# Minibinder mutations at a helix and strand surface of a Brachyspira hydrolase

The target was a hydrolase from Brachyspira, and the sequence used may represent a single domain of the protein.

Target sequence: MTDIKLLIFDMDGTLIDSAYLNYYSYSNAFREFNIELDEEYYYKKCFGLHYKTFVSNILDLNKITEDKDALIEKIHIKKEEIYLNNLNLLDIHPFIYETILSNRGKKKLALATTASPNGVYGILKAFKLDEVFDLVLTGADITNKKPHPEIFFKCMDYFNVSNKETIIFEDSEVGLEAAYGTKAWVMKVEKWVK

The site combined a helical face, a neighbouring set of strands and loops near both ends of the chain. The helix presented Phe95, Glu98, Thr99, Ser102 and Asn103. The strands contributed Leu7, Ile167, Phe169 and the stretch from Trp185 to Lys188, while the loops added Met1 to Ile4, Lys191 and Trp192, among others.

The starting design was an 80-residue minibinder that met this surface with its first two helices and the loop between them.

Starting binder sequence: MSKEIEKKLDELFNKIVRNYLATGGKMPNGFVASLELLFEVIQKLVKKGKVSEDEKEDLKKKFQKVLEKNGIDVDLDDIV

In silico complex, binder last:
């Protein structure tokens, strides 16, 4: 019988819920350019799309056609600044958080996210998790993003543990496809709702 | 124990069971480990005063019945 030695966690949708903070950050970033972003419109038309796509669409709706690529990047940079200054608006999944803390020093703990390093480490510090994970892999650490299983195999390789000794926590379709590709035990995480 | 905490613990337990059944009862190590993780969380809630020892025992009995109803031969007394 194989003992579980490694717990691998995704970040967005698993450890944290960042949907509102993403809206808040874009709304305030757009406002600096005299564009109002409706919350219902954001969730219906923007959520789930790449920022270059939905920011471009919003600029088109506001009849802004010149220097769009540069403006898209300016808005995104401003959004990231606002995001990092307002991490208190994130919700943490209480079961995942407690599972991490309860297993510190008992099992190897890895964070495996496609997010950028600066955002990841800012979030970890905000929740006092910056020294809790034994390994943090970000989008900067991989060649092949989810649904490719690379990031999860890199976690296993780092600790020299097998898929039979590993649990992967994931919430998204592409993340679950990546996790199932390893043949490890997969815990599908549901949102923590009232 | 609050209604919100009880609902969330029930949802976590039922997800663990559904995952196990979806594998066709394969991967018993992952299943048992997931139940251990759940009861570690429950014990933390007991220490914080959010769940009583009696409420923990009631949850264990309820969860045991769900395991039996699904033909899962795991005794939660061996896990806690």
């Amino acid at each position: 019988m194989t003992d579980i030695k490694l717990l691998i966690f995704d970040m967005d949708g698993t450890l944290i819920d960042s949907a509102y903070l993403n809206y808040y950050s874009y709304s305030n970033a757009f406002r600096e350019f005299n564009i109002e972003l409706d919350e219902e419109y954001y969730y219906k038309k923007c959520f789930g799309l790449h920022y270059k796509t939905f920011v471009s669409n919003i600029l088109d709706l506001n009849k802004i056609t010149e220097d769009k690529d540069a403006l898209i990047e300016k808005i995104h940079i401003k959004k990231e600044e606002i995001y990092l200054n307002n991490l208190n608006l994130l919700d943490i999944h209480p079961f995942i958080y407690e599972t991490i803390l309860s297993n510190r020093g008992k099992k190897k703990l890895a964070l495996a996210t496609t997010a950028s390093p600066n955002g990841v480490y800012g979030i970890l510090k905000a929740f006092k998790l910056d020294e809790v994970f034994d390994l943090v892999l970000t989008g900067a650490d991989i060649t092949n993003k989810k649904p490719h299983p690379e990031i999860f195999f890199k976690c296993m390789d780092y600790f020299n543990v097998s898929n039979k000794e590993t649990i992967i926590f994931e919430d998204s379709e592409v993340g679950l496809e990546a996790a199932y590709g390893t043949k490890a035990w997969v815990m599908k995480v549901e949102k923590w709702v009232k | 124990m609050s209604k919100e905490i009880e609902k969330k613990l029930d949802e976590l337990f039922n997800k663990i069971v559904r995952n196990y059944l979806a594998t066709g009862g394969k991967m018993p190590n992952g299943f048992v480990a997931s139940l251990e993780l759940l009861f570690e969380v429950i014990q933390k809630l007991v220490k914080k005063g959010k769940v009583s020892e009696d409420e923990k025992e009631d949850l264990k009995k309820k969860f045991q019945k769900v395991l039996e109803k699904n033909g899962i031969d795991v005794d939660l007394d061996d896990i806690v």

All structures and binding outcomes described here came from computational prediction, and none was measured. Each variant carried one mutation and was compared with the template, meaning the best design up to that point, which was initially the starting design.

## M27N

Replacing binder Met27 with asparagine had a strongly negative predicted effect. The methionine lay in the loop between the helices and rested against target Ala184 and Trp185, whereas the variant could not be placed on the target reliably. Asparagine is shorter and more polar, so it probably made a poor substitute for a flexible, nonpolar chain beside the tryptophan ring. The template kept Met27.

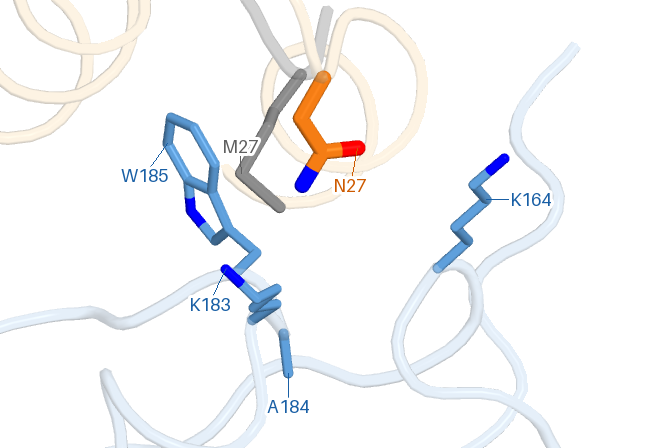
M27N is shown with the old binder side chain in gray, the new one in orange, and target Lys164, Lys183, Ala184 and Trp185 in blue. Throughout, dashed lines are the polar contacts of just the one model drawn; the description keeps to bonds found in a majority of the models.

## L38S

The predicted effect of L38S, in the binder's second helix, was negative. Leu38 only grazed target Phe95, and the serine variant had no dependable binding geometry. So small a contact does not readily explain the result. Leucine may also have supported the binder's own fold, as it favors helices and fills hydrophobic space better than serine does. The mutation was dropped.

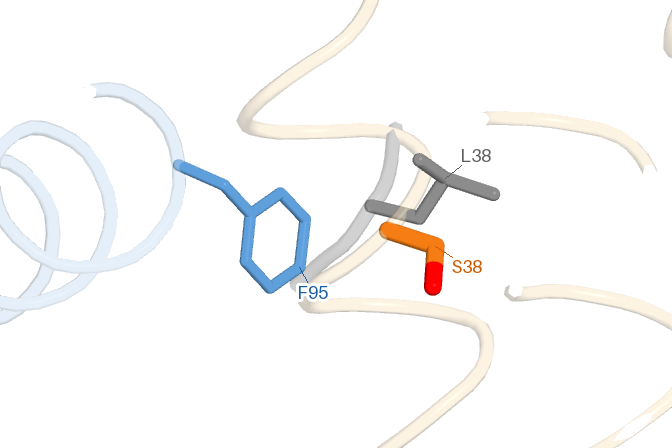
Binder mutation L38S is shown beside target Phe95.

## Y20K

For Y20K, in the first helix, the predicted effect was negative by a wide margin. Binder Tyr20 lay against target Trp185, and with lysine in its place the position of the binder became uncertain. Exchanging a broad aromatic ring for a flexible, charged chain plausibly removed a surface that suited the tryptophan. Tyrosine was retained.

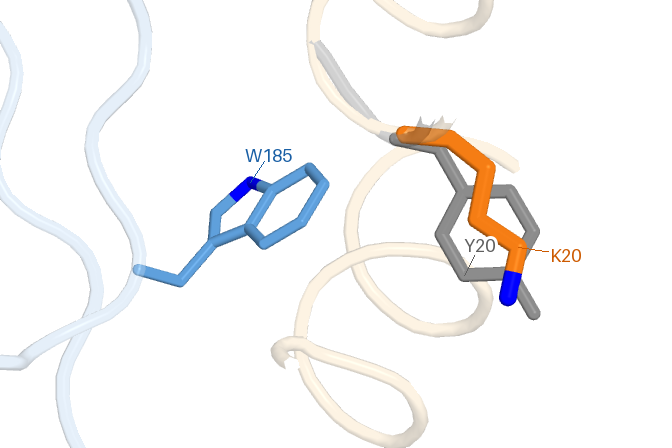
The Y20K variant is superimposed on the earlier design's pose, next to target Trp185.

## M27A

Alanine at binder position 27 gave a negative predicted effect, though a smaller one than asparagine had. The template's methionine touched target Ala184 and Trp185, while the alanine variant yielded no trustworthy arrangement of the complex. Since alanine is nonpolar but very short, the two substitutions together suggested that the position needed both reach and hydrophobic character. The template was unchanged.

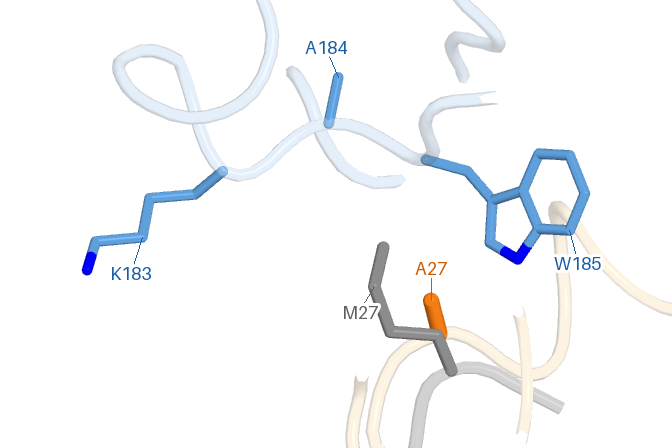
M27A is shown in the binder loop with target Lys183, Ala184 and Trp185.

## E40Q

Changing binder Glu40 to glutamine had a positive predicted effect. Both residues, projecting from the second helix, formed a hydrogen bond with target Asn103, so a new contact did not account for the gain. Glutamine has the same reach as glutamate but carries no charge, and its amide can both donate and accept hydrogen bonds. A neutral group may have been easier to accommodate against this polar part of the target helix. The E40Q variant became the template.

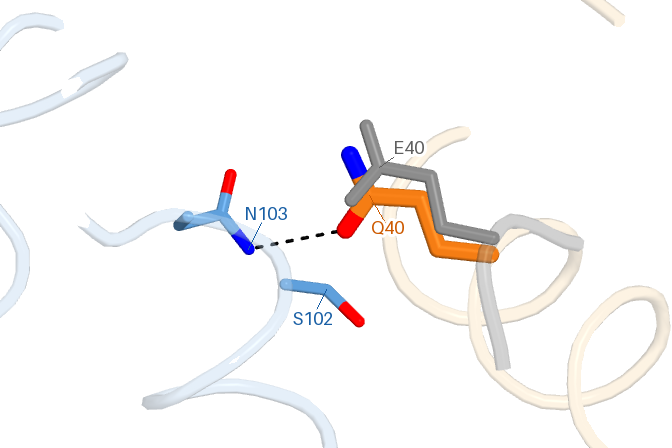
Binder mutation E40Q is shown facing target Ser102 and Asn103.

## V41E

A large negative effect was predicted for V41E. Binder Val41, in the second helix, made a nonpolar contact with target Phe95, and the glutamate variant did not settle into a well-defined complex. The mutation put a negative charge where a hydrophobic group had met an aromatic ring, with target Glu98 also nearby. The cost of burying that charge and repulsion between the acids were both plausible causes. Val41 stayed in the template.

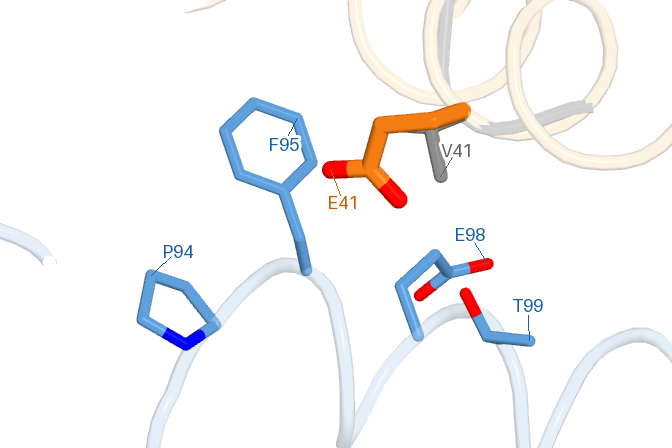
The V41E variant is overlaid on the earlier design's pose, with target Pro94, Phe95, Glu98 and Thr99.

## L12F

With L12F, in the binder's first helix, the predicted effect was positive. Leu12 had touched target Phe95 and Trp192 in the starting design but made no consistent target contact in the current template. Phenylalanine reached both Phe95 and Met187 of the target. Its larger ring probably filled the space between these hydrophobic side chains more completely, and aromatic rings generally sit well against methionine. Elsewhere, binder Asn29 gained a hydrogen bond to the backbone of target Lys164. The mutation was carried forward alongside E40Q.

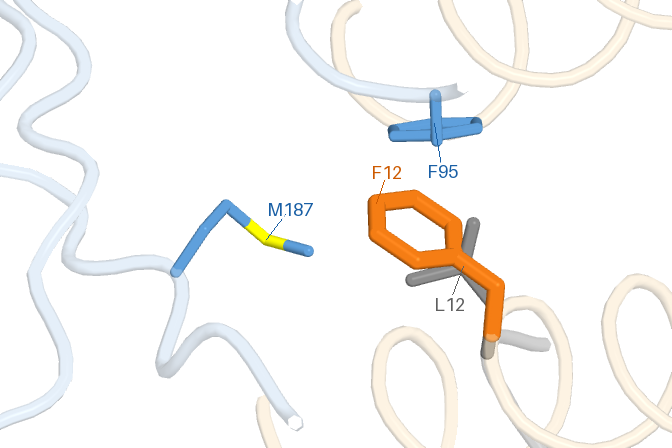
Binder mutation L12F is shown with target Phe95 and Met187.

## G30A

The predicted effect of G30A was positive. Binder Gly30, near the start of the second helix, only brushed target Ile4, Ile167 and Trp185, whereas alanine made a definite contact with Trp185. The added methyl group likely filled a small gap, and alanine's greater preference for helices may have steadied this segment. Binder Lys8 also gained a contact with target Phe95, while binder Met27 lost its contact with target Ala184. The template now carried L12F/G30A/E40Q.

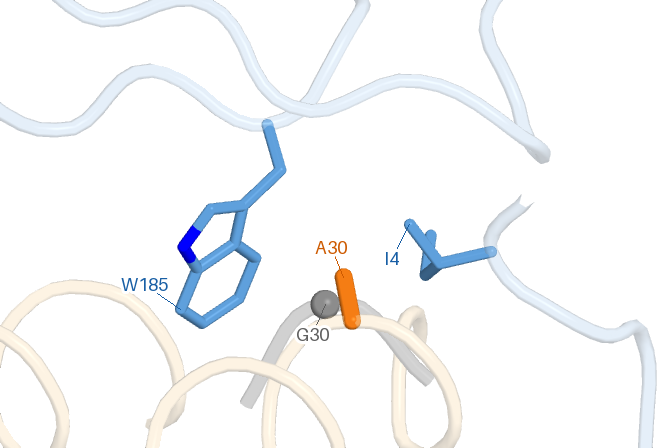
Binder mutation G30A is shown beside target Ile4 and Trp185.

## L37H

Histidine in place of binder Leu37 had a markedly negative predicted effect. From the second helix, the leucine fitted against target Leu7, Thr99 and Phe169, where the target's helix met its strands. No reliable binding mode emerged for the variant. This mostly nonpolar patch probably suited a branched hydrocarbon better than a flat, polar ring whose nitrogens need hydrogen-bonding partners. Leucine was kept.

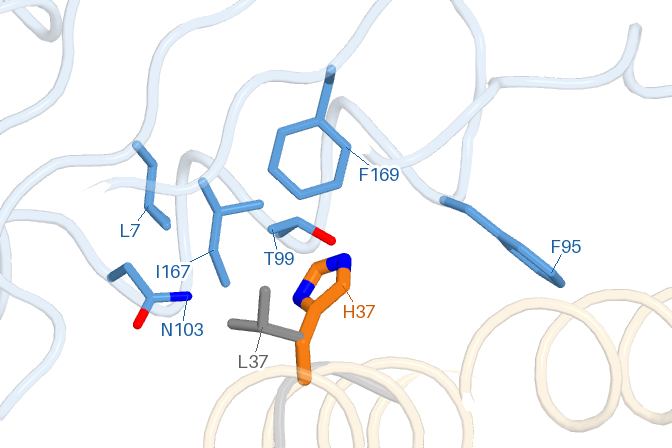
The L37H variant is placed on the earlier design's pose among target Leu7, Phe95, Thr99, Asn103, Ile167 and Phe169.

## I16V

The predicted effect of I16V was essentially neutral. Isoleucine and valine at this position in the binder's first helix both contacted target Met187. Valine is one carbon smaller but is likewise branched and hydrophobic, which appeared sufficient to maintain the interaction. With no clear advantage to the change, the template retained Ile16.

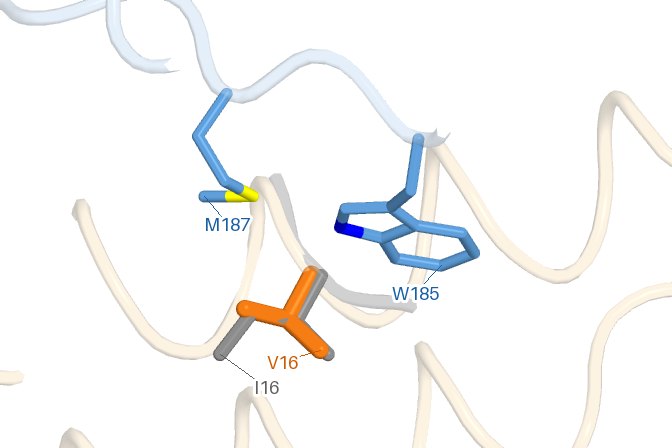
Binder mutation I16V is shown with target Trp185 and Met187.

## N19V

N19V produced a strongly negative predicted effect. Binder Asn19, in the first helix, both lay against target Trp185 and formed a hydrogen bond to the backbone of target Val186. Valine preserved the tryptophan contact but could not make the hydrogen bond. The asparagine amide therefore seemed to satisfy a backbone group on the target strand, a role that added hydrophobicity could not replace. The variant was set aside.

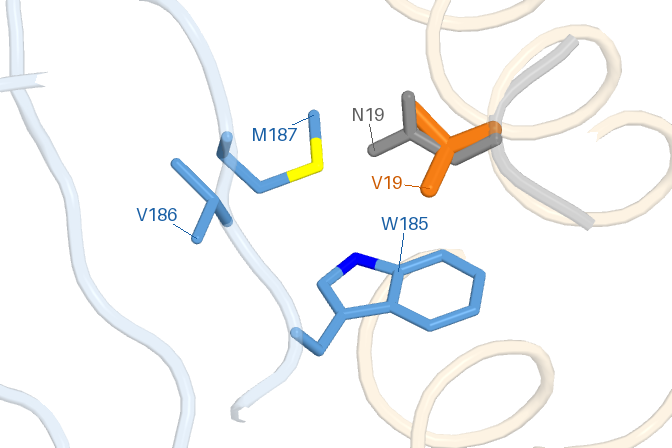
Binder mutation N19V is shown along target Trp185, Val186 and Met187.

## F31A

Shortening binder Phe31 to alanine had a positive predicted effect. This second-helix position touched target Trp185 both before and after the mutation, so the contacts alone did not explain the improvement. One possibility was that the phenyl ring crowded an area where several binder residues converged on the same tryptophan, and that a methyl group allowed an easier fit. F31A was adopted, giving the template L12F/G30A/F31A/E40Q.

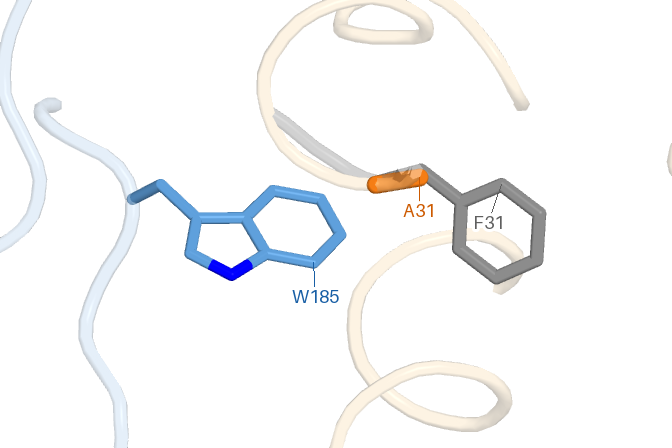
Binder mutation F31A is shown next to target Trp185.

## K44R

For K44R, in the binder's second helix, the predicted effect was negative. Lys44 rested against target Glu98 in the template, and arginine kept that contact while adding a salt bridge. Binder Lys48 also formed a salt bridge with Glu98 in the variant, but binder Val41 lost its contact with that residue. The bulkier arginine may have disturbed the local fit, although the contacts left the cause unclear. Exposed salt bridges often contribute little because they compete with water, and here they brought no net predicted benefit. Lys44 was retained.

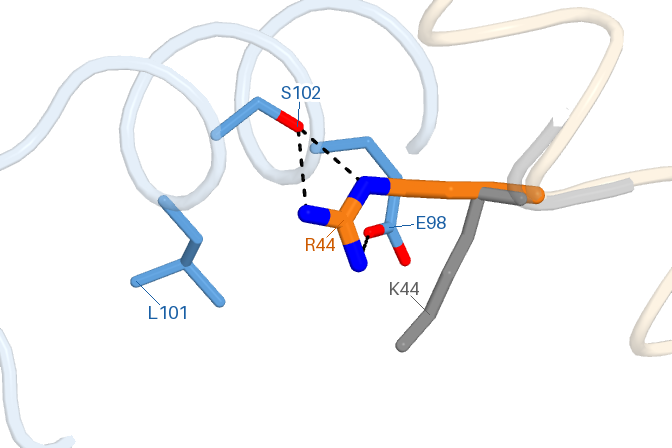
Binder mutation K44R is shown with target Glu98, Leu101 and Ser102.

## M27N on the updated template

Introduced into the L12F/G30A/F31A/E40Q template, M27N again had a large negative predicted effect. This time the complex could be interpreted, and the asparagine in the binder loop still touched target Trp185, as methionine had. However, binder Leu37 lost its contact with target Phe169, while binder Lys48 gained a salt bridge to target Glu98. These distant changes suggested that the second helix had shifted. Together with the earlier substitutions, the result implied that merely touching the tryptophan was insufficient and that a long, nonpolar side chain helped to seat the binder. Methionine remained.

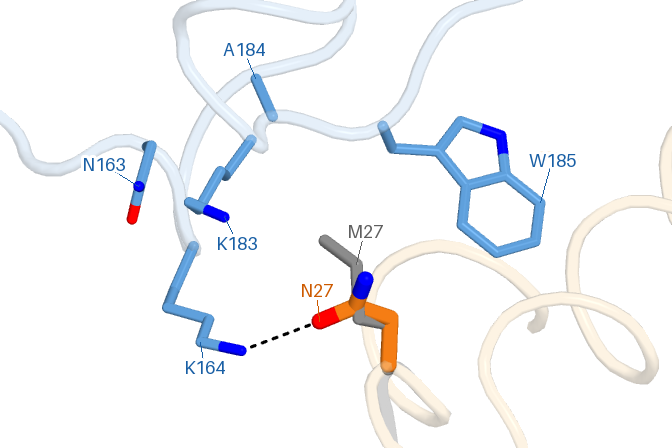
Binder mutation M27N is shown with target Asn163, Lys164, Lys183, Ala184 and Trp185.

## Q40N

The predicted effect of Q40N was sharply negative. Binder Gln40 lay against target Ser102 and formed a hydrogen bond with target Asn103, whereas asparagine made only a faint contact with Ser102 and lost the bond. Binder Leu37 and Val41 also lost their respective contacts with target Phe169 and Glu98, although binder Glu4 gained one with target Val193. Asparagine has the same amide as glutamine on a chain one carbon shorter. Since both glutamate and glutamine had reached Asn103, length appeared to be essential to that bond. The template kept Gln40.

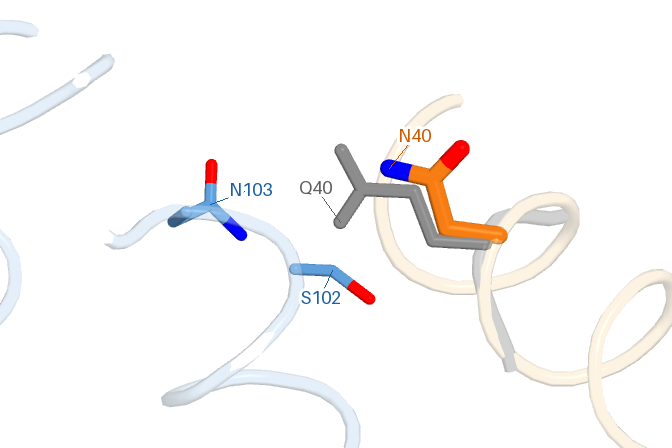
Binder mutation Q40N is shown opposite target Ser102 and Asn103.

## F12Y

Tyrosine at binder position 12 had a roughly neutral predicted effect. In this template, Phe12 in the first helix contacted target Met187, and tyrosine contacted both Met187 and Phe95. The added hydroxyl made no evident hydrogen bond, and the extra contact brought no clear gain. Read with L12F, this pointed to the aromatic ring as the useful feature. Phenylalanine was retained.

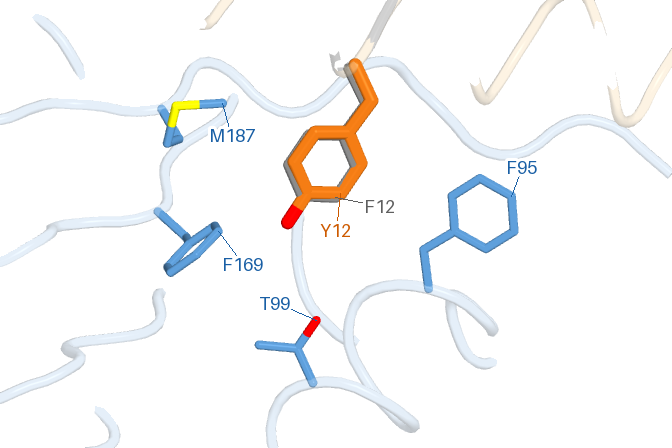
Binder mutation F12Y is shown among target Phe95, Thr99, Phe169 and Met187.

## N19A

A negative effect was predicted for N19A, less severe than that of N19V. Like valine, alanine in the binder's first helix kept the contact with target Trp185 but lost the hydrogen bond to the backbone of target Val186. New contacts from binder Tyr20 and Thr23 to target Trp185, and from binder Val32 to target Met1, did not compensate. The loss shared by both variants supported a role for the hydrogen bond, and alanine may have cost less because it is smaller and suits a helix better than valine. Asn19 was kept.

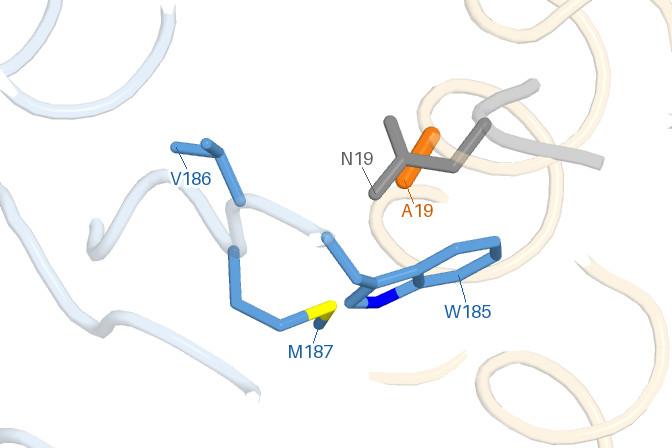
Binder mutation N19A is shown beside target Trp185, Val186 and Met187.

## The resulting design

The best design overall carried L12F/G30A/F31A/E40Q. Its predicted binding was far better than that of the starting design, and its interface was modelled with confidence.

Final binder sequence: MSKEIEKKLDEFFNKIVRNYLATGGKMPNAAVASLELLFQVIQKLVKKGKVSEDEKEDLKKKFQKVLEKNGIDVDLDDIV

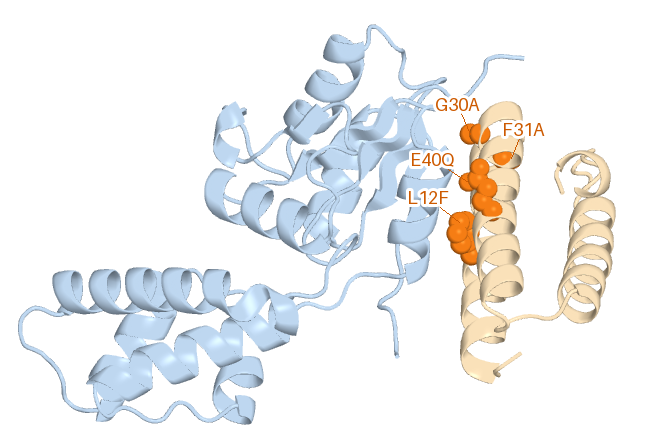
The whole final complex is shown with the target in pale blue, the binder in pale orange and the side chains that differ from the start as orange spheres.

## What the predictions favored at this site

The predictions favored close, mostly nonpolar coverage of the target's strands and the adjoining helix. Around target Trp185, they preferred a long hydrophobic methionine at binder position 27, tyrosine over lysine at 20, and small alanines at 30 and 31. Target Met187 was best met by an aromatic ring at binder position 12, either phenylalanine or tyrosine, with isoleucine or valine at 16. Binder Leu37 suited the patch formed by target Leu7, Thr99 and Phe169, and binder Val41 suited target Phe95. Leucine was also preferred to serine at binder position 38, possibly for the sake of the fold.

The favored polar residues were amides that could reach a specific partner: binder Asn19 for the backbone of target Val186, and binder Gln40 for target Asn103. The predictions argued against removing either hydrogen bond, placing polar or charged groups at binder positions 27, 37 and 41, or trading binder Lys44 for arginine to gain a salt bridge with target Glu98.